Scientist: The target is an acylphosphatase from Rhodospirillales: MSARRIVISGKVQGVWYRAWTMSEANKRGLKGWVRNLATGEVEALFAGPVTRIEEMVDLCRQGPPLAKVTGIESFDADEPDENGFHQWPDA

The starting binder is a nanobody, numbered sequentially rather than by an antibody scheme: QVQLQESGGGLVQAGGSLRLSCKASGITFSNYYMTWYRQAPGKERELVALIFDSGLANTVDSVKGRFTISRDNVQNTVYLEMNNLKPEDTAVYYCNALLLLLRISYWGQGTQVTVSS

Modelled complex:
């Protein structure tokens, strides 16, 4: 069980990115969260098996059809306290 | 032999309603994201509405509150309910099926929607 935090840049807000992230993360049984950042990025944390996290991050490079991802920064993270995958308030 | 067949287009007065359908065959429909796009003469094709394989539905702001996308995984069909139609909605409407993980997509042939003032 691992955790990964990413920051996704590009045209990623207002394109249903967070709703899409929740749907795809739930299919993979990942714990974590997703939120919009005031600077225009989407931030997410995924916790679970490494192979599922890597699959999810690869999907994030594509994003939902309206998204235009220009970059992803990746950071190691601690596992979240809560079960499930949640949409957090904007930061 | 994947096939997406749109239907339900036609000529309608402004303020009227239409319901588009797109029947899919040759795919495991429940695994696909289904999308309606439209293309007006001289314009690029644009996304109008998207429904995830989970059933979560989304519409672009220009048609929000007027268009509703839905799917029936038993009938392998995606729908676009279009209400309060405006002349700027005039376009060929295309259905698209996307298998996200493999990045495979298929297109229908399109159905014409014409909204007269």
């Amino acid at each position: 069980m691992s955790a990964r935090r990413i920051v996704i840049s590009g045209k990623v807000q207002g394109v249903w990115y967070r709703a899409w992230t929740m749907s795809e993360a739930n299919k993979r049984g990942l714990k974590g969260w997703v939120r919009n950042l005031a600077t225009g990025e989407v931030e997410a944390l995924f916790a679970g098996p490494v192979t599922r996290i890597e699959e999810m991050v690869d999907l994030c490079r594509q994003g939902p059809p309206l998204a235009k991802v220009t970059g992803i920064e990746s950071f190691d993270a601690d596992e979240p306290d809560e079960n499930g995958f949640h949409q957090w308030p904007d930061a | 032999q994947v096939q997406l067949q749109e239907s339900g287009g036609g000529l309608v007065q402004a303020g009227g309603s239409l319901r588009l359908s797109c029947k899919a065959s040759g795919i495991t429909f429940s695994n696909y994201y289904m999308t309606w796009y439209r293309q007006a003469p001289g314009k690029e094709r644009e996304l109008v509405a998207l429904i995830f394989d989970s059933g979560l539905a989304n519409t672009v702001d220009s048609v929000k509150g007027r268009f509703t996308i839905s799917r029936d995984n038993v009938q392998n069909t995606v729908y676009l309910e279009m209400n309060n139609l405006k002349p700027e909605d005039t376009a060929v409407y295309y259905c698209n099926a996307l298998l996200l993980l493999l990045r495979i997509s298929y297109w229908g042939q399109g159905t014409q929607v014409t909204v007269s003032s």

How does it sit?

Colleague: All structures and outcomes here come from computational prediction, not measurement. The binder covers a helical patch and neighbouring loops. Its CDR1 Tyr33 hydrogen-bonds to target Trp20 and Glu24. CDR2 runs from target Trp16 to Lys27, with framework Leu47 and Val60 also against Trp16. CDR3 reaches target Leu59 and Gln62.

Scientist: Binder Leu100, in CDR3, rests against target Trp20, Glu24, Leu59 and Gln62. Can p.Leu100Trp be regarded as beneficial?

Colleague: No, it is predicted to be detrimental. The tryptophan keeps Gln62 but shifts to target Gly63, Pro64 and Pro65, hydrogen-bonding to the Gly63 backbone. It seems too large for the leucine's niche.

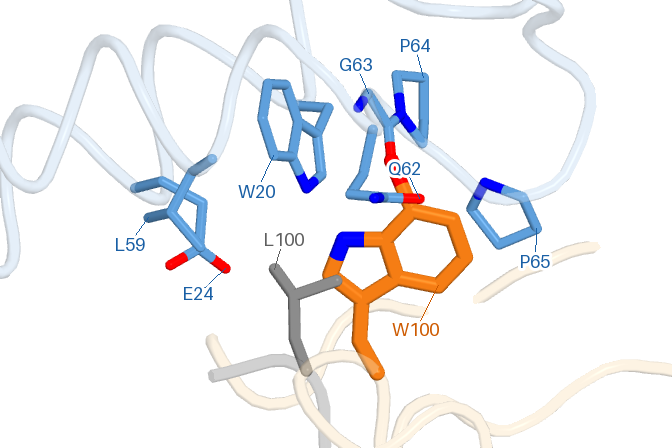
The p.Leu100Trp site near target Trp20, Gln62 and Pro65, with the old side chain gray, the new one orange and target residues blue. Only one of the repeated predictions is pictured each time, with dashes for its possible hydrogen bonds; the description keeps to bonds found in a majority of the models.

Scientist: Binder Leu50, in CDR2, touches target Trp16 and Pro65. Does p.Leu50Phe/p.Leu100Phe, which also replaces that CDR3 leucine, push affinity up or down?

Colleague: Sharply down, in the prediction. Phe50 loses Pro65, Phe100 trades Glu24 for Gly63, and binder Leu47 and Phe52 lose contacts too. The rings may crowd the interface, though neither can be blamed alone.

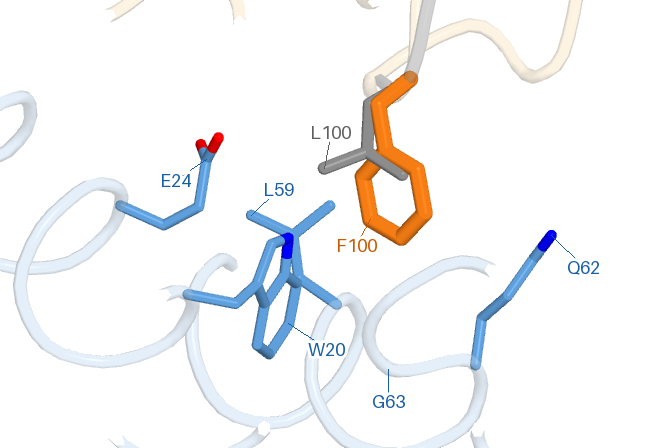
The p.Leu100Phe site with target Trp20, Leu59 and Gly63.

Scientist: Binder Asn58, in CDR2, lies against target Trp16. Does p.Asn58Ile/p.Leu100Ser make the binder stick better?

Colleague: No, predicted binding is far worse. Ile58 still meets Trp16, but Ser100 only grazes target Leu59, and binder Leu47 and Leu50 leave Trp16. Serine probably leaves a hydrophobic space unfilled, although the isoleucine could contribute.

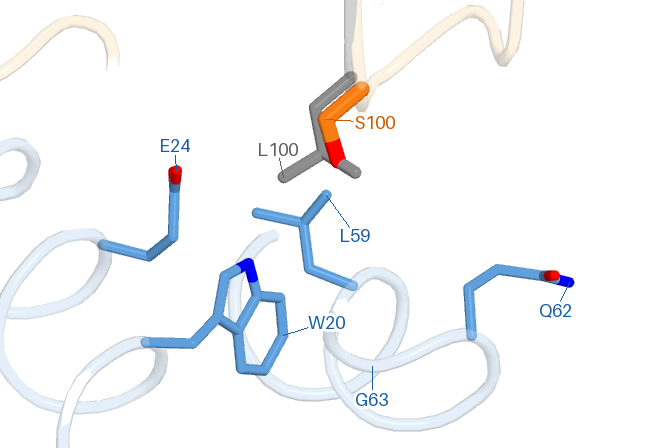
The p.Leu100Ser site with target Trp20 and Leu59.

Scientist: Is p.Leu100Arg, replacing the leucine beside target Trp20 and Glu24, an improvement on the current lead?

Colleague: No, it is a large predicted step backward, with no reliable placement of the binder. Despite the nearby glutamate, a long charged side chain probably suits this largely nonpolar niche poorly.

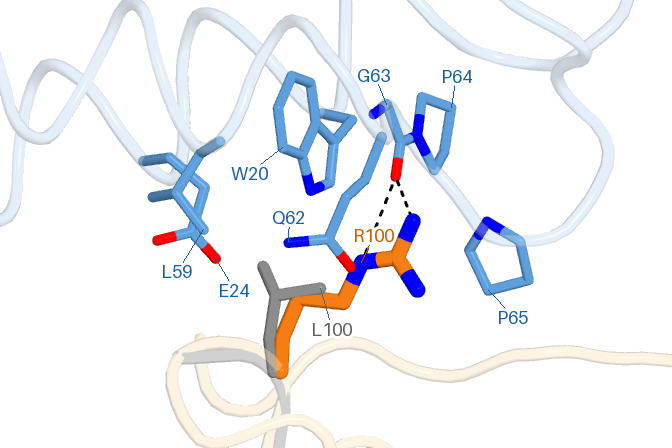
The p.Leu100Arg site with target Trp20, Glu24 and Leu59.

Scientist: Binder Tyr33 leans on target Trp20 and hydrogen-bonds to it and Glu24. Is p.Tyr33Phe beneficial?

Colleague: No, it is predicted to be highly detrimental, and the binding arrangement becomes uncertain. Only the hydroxyl is removed, which suggests its hydrogen bonds help anchor the binder.

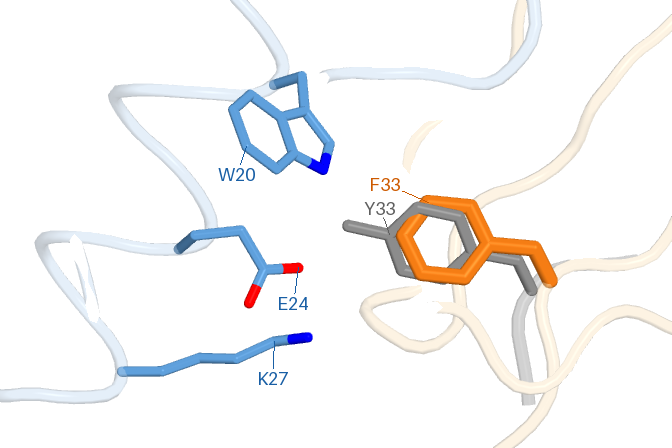
The p.Tyr33Phe site with target Trp20 and Glu24.

Scientist: Binder Arg103, in CDR3, touches and hydrogen-bonds to target Gln62. Which way does p.Arg103Lys move affinity?

Colleague: Neither direction, the prediction suggests. Lysine keeps the contact without the hydrogen bond, so that bond appears dispensable.

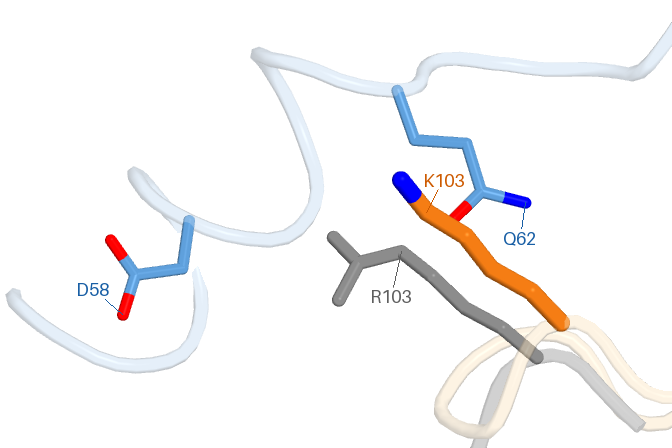
The p.Arg103Lys site with target Asp58 and Gln62.

Scientist: Binder Ser54, in CDR2, hydrogen-bonds to target Ser23. Does p.Ser54Thr help the binder stick?

Colleague: Yes, it improves predicted binding, and this design becomes the current lead. Threonine keeps a hydroxyl and adds a methyl, but only brushes target Ser23 and Lys27, so the contacts don't explain the gain.

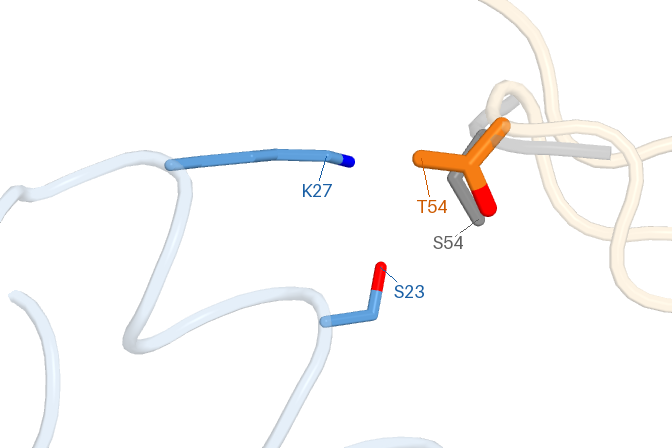
The p.Ser54Thr site with target Ser23 and Lys27.

Scientist: Binder Thr59, in CDR2, skims target Trp16, while Tyr33 bonds to Trp20 and Glu24. Does p.Tyr33Ile/p.Thr59Gln improve on the current lead?

Colleague: No, it is a large predicted step backward, with no dependable arrangement of the complex. Losing the tyrosine's hydroxyl again could account for that, but the glutamine's share is unknown.

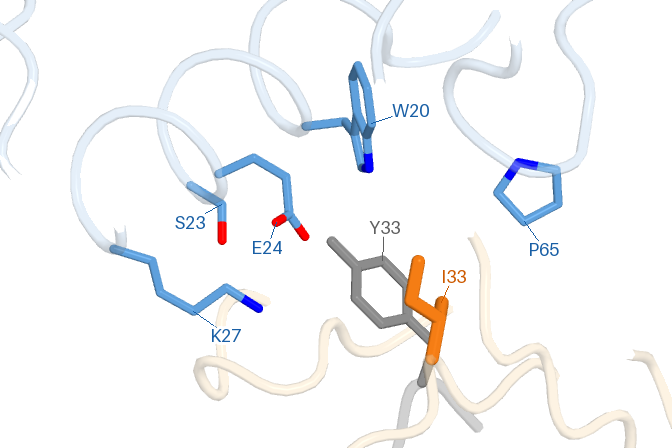
The p.Tyr33Ile site with target Trp20 and Glu24.

Scientist: Binder Asn58 still sits against target Trp16. Can p.Asn58Leu be considered beneficial?

Colleague: Yes, it is predicted to be beneficial, and it joins Thr54 in the current lead. Leucine meets the same tryptophan, and a hydrocarbon side chain plausibly suits that ring better than a polar amide does.

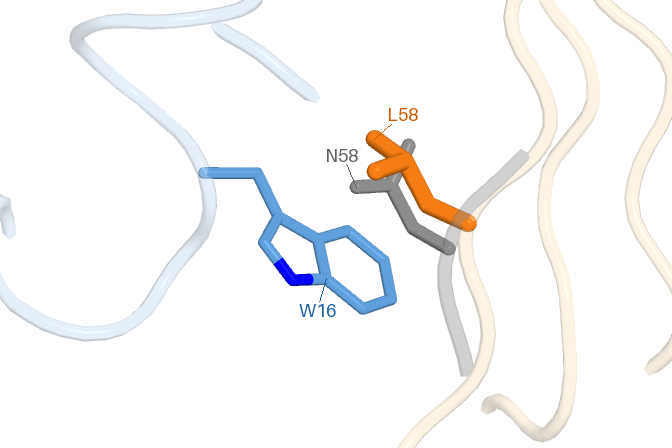
The p.Asn58Leu site with target Trp16.

Scientist: Binder Asp53, in CDR2, forms a salt bridge with target Lys27 but lies near the like-charged Glu24. Leu58 touches Trp16. Does p.Asp53Leu/p.Leu58Phe send affinity up or down?

Colleague: Far down, as modelled. Leu53 hardly reaches Lys27, Phe58 touches target Trp16 and Ala19, and binder Leu100 loses Glu24. The missing salt bridge is a plausible cause, though this design cannot separate the substitutions.

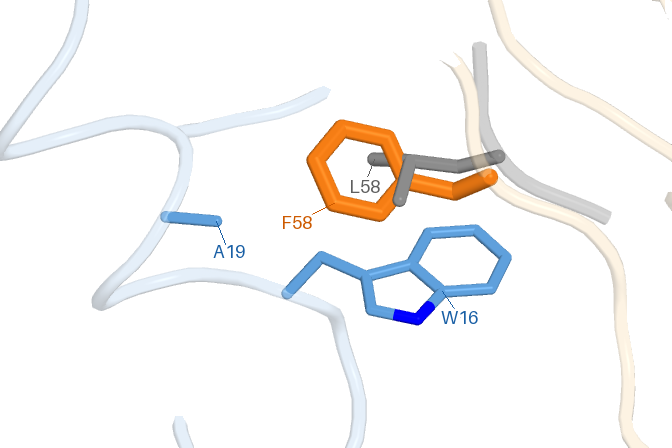
The p.Leu58Phe site with target Trp16 and Ala19.

Scientist: In the current lead, binder Leu100 contacts target Trp20, Glu24 and Leu59. Does p.Leu100Tyr make it stick better?

Colleague: No, predicted binding is worse. Tyrosine keeps Trp20 and Leu59, adds Gln62 and Gly63, and hydrogen-bonds to the target backbone. CDR2 gains contacts too. However, binder Leu101 loses target Glu55, and binder Arg103 loses the bonds it makes to target Asp58 in the lead. The larger ring may displace CDR3.

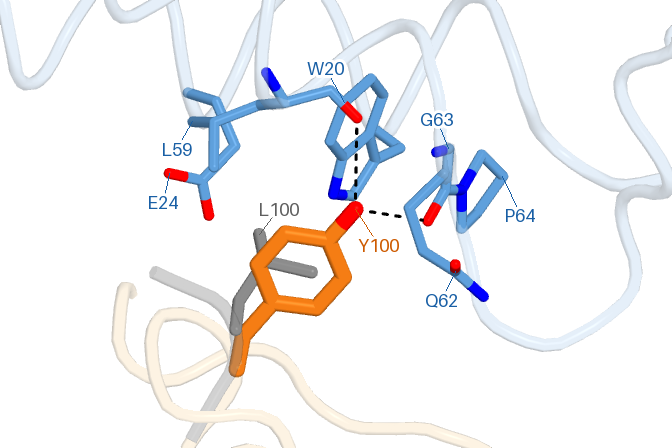
The p.Leu100Tyr site with target Trp20, Leu59 and Gly63.

Scientist: With binder Asp53 paired to target Lys27 and Thr59 skimming Trp16, is p.Asp53Tyr/p.Thr59Leu an improvement?

Colleague: No, a large step backward is predicted. Tyr53 lies against Glu24 and Lys27 and hydrogen-bonds to Glu24, while Leu59 of the binder remains peripheral. These contacts apparently cannot replace the charge pair, though either substitution may contribute.

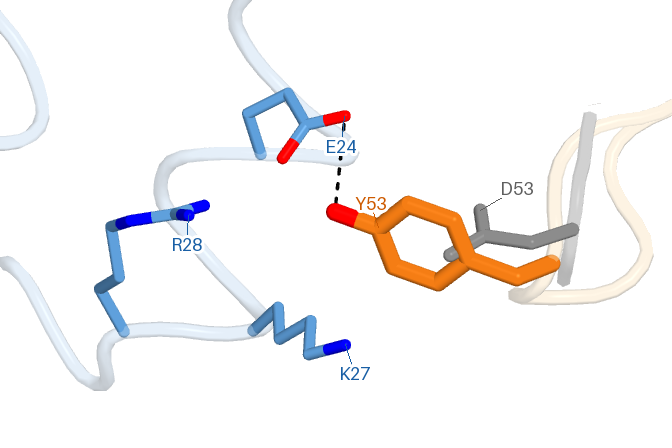
The p.Asp53Tyr site with target Glu24 and Lys27.

Scientist: Binder Phe52, in CDR2, covers target Ala19, Trp20 and Ser23, beside the Asp53 bridge to Lys27. Is p.Phe52Asp/p.Asp53Glu beneficial?

Colleague: No, it is predicted to be highly detrimental. Both new acids pair with Lys27, but both also approach Glu24. The ring's contacts vanish, binder Leu50 leaves Trp16, and Leu100 leaves Trp20. Lost hydrophobic cover and crowded negative charge are both plausible causes.

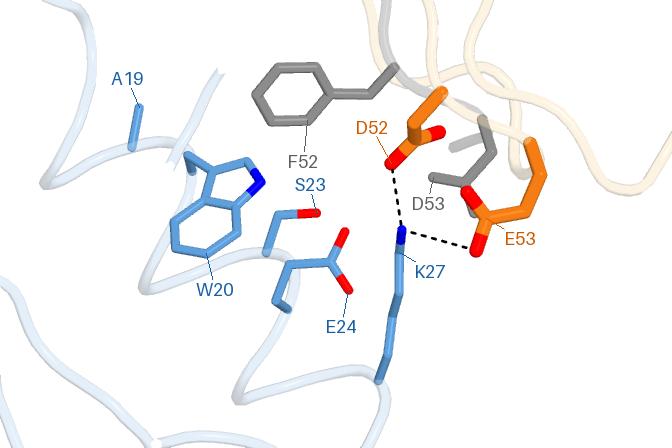
The p.Phe52Asp/p.Asp53Glu sites with target Trp20, Glu24 and Lys27.

Scientist: Does p.Asp53Thr alone, replacing the acid between target Glu24 and Lys27, raise or lower affinity?

Colleague: It lowers predicted affinity greatly. Threonine makes only glancing contact with either, and binder Arg103 also loses target Asp58. This isolates position 53, and suggests the Lys27 salt bridge outweighs any repulsion from Glu24.

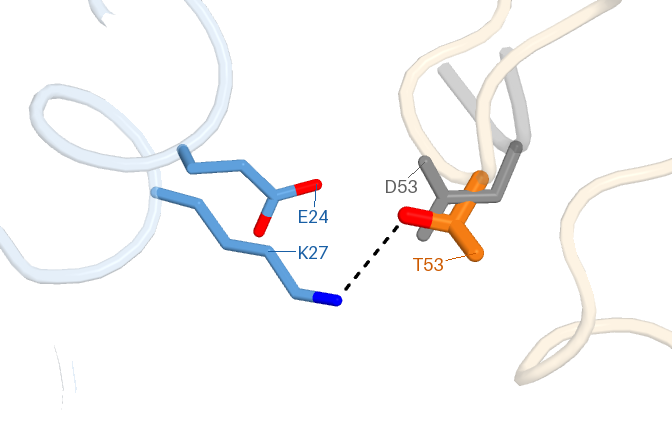
The p.Asp53Thr site with target Glu24 and Lys27.

Scientist: Binder Arg103 currently forms a salt bridge with target Asp58 and hydrogen-bonds to its backbone and to Gln62. Does p.Arg103Tyr make the binder stick better?

Colleague: No, predicted binding stays roughly where it was. Tyrosine simply rests against Gln62. Unlike the bridge to Lys27, this one seems replaceable, perhaps because it is more exposed to water.

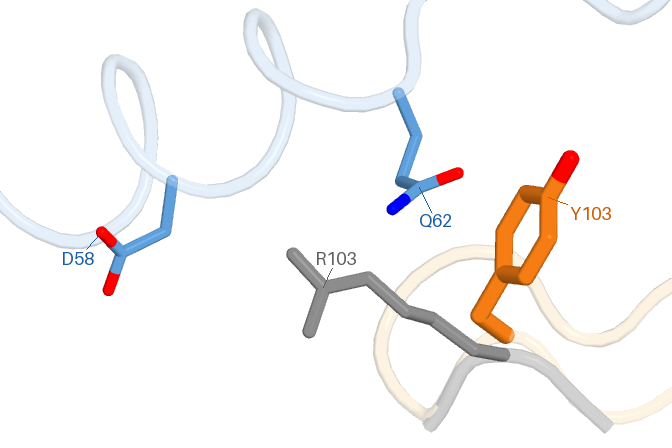
The p.Arg103Tyr site with target Asp58 and Gln62.

Scientist: Binder Phe52 covers target Ala19, Trp20 and Ser23, and Leu58 touches Trp16. Is p.Phe52Leu/p.Leu58Phe an improvement on the current lead?

Colleague: Yes, a predicted improvement, and both substitutions carry forward. Leu52 keeps only Trp20, while Phe58 spans Trp16 and Ala19. Binder Thr54 now hydrogen-bonds to Ser23 and meets Lys27, and Leu56 touches Ala19, although Leu100 loses Glu24. Moving the bulk may let CDR2 settle more closely, but neither substitution earns the credit alone.

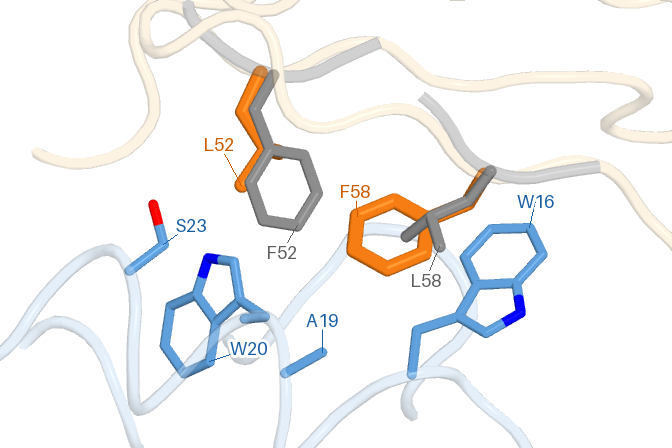
The p.Phe52Leu/p.Leu58Phe sites with target Trp16, Ala19 and Trp20.

Scientist: Which design is best overall?

Colleague: That one, carrying p.Phe52Leu/p.Ser54Thr/p.Asn58Phe relative to the start. It is predicted to bind far better, with a confidently modelled interface: QVQLQESGGGLVQAGGSLRLSCKASGITFSNYYMTWYRQAPGKERELVALILDTGLAFTVDSVKGRFTISRDNVQNTVYLEMNNLKPEDTAVYYCNALLLLLRISYWGQGTQVTVSS

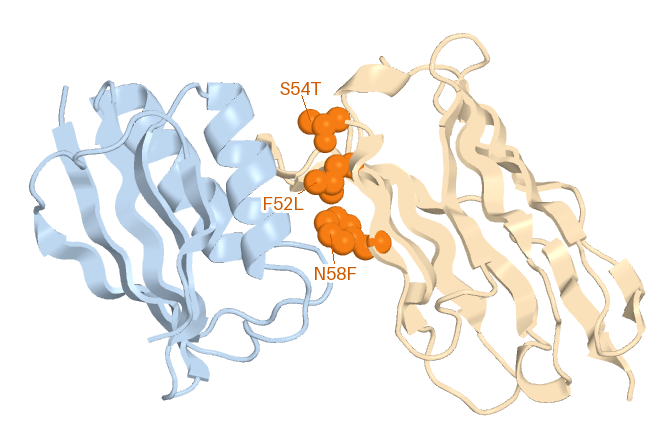
The final complex, with the target pale blue, the binder pale orange and side chains that differ from the start as orange spheres.

Scientist: What does this target want from a binder?

Colleague: The predictions favor hydrophobic cover over target Trp16 and Trp20, held by well-placed polar bonds. On the binder, that means Tyr33 with its hydroxyl toward Trp20 and Glu24, Asp53 facing Lys27, and Leu100 between target Trp20 and Leu59. They also favor threonine at 54 and a hydrophobic residue at 58, best as phenylalanine together with Leu52. Position 103 tolerates arginine, lysine or tyrosine. The things to avoid are removing the Tyr33 hydroxyl, neutralizing position 53, clustering acids near target Glu24, and putting aromatic, charged or probably very small side chains at position 100.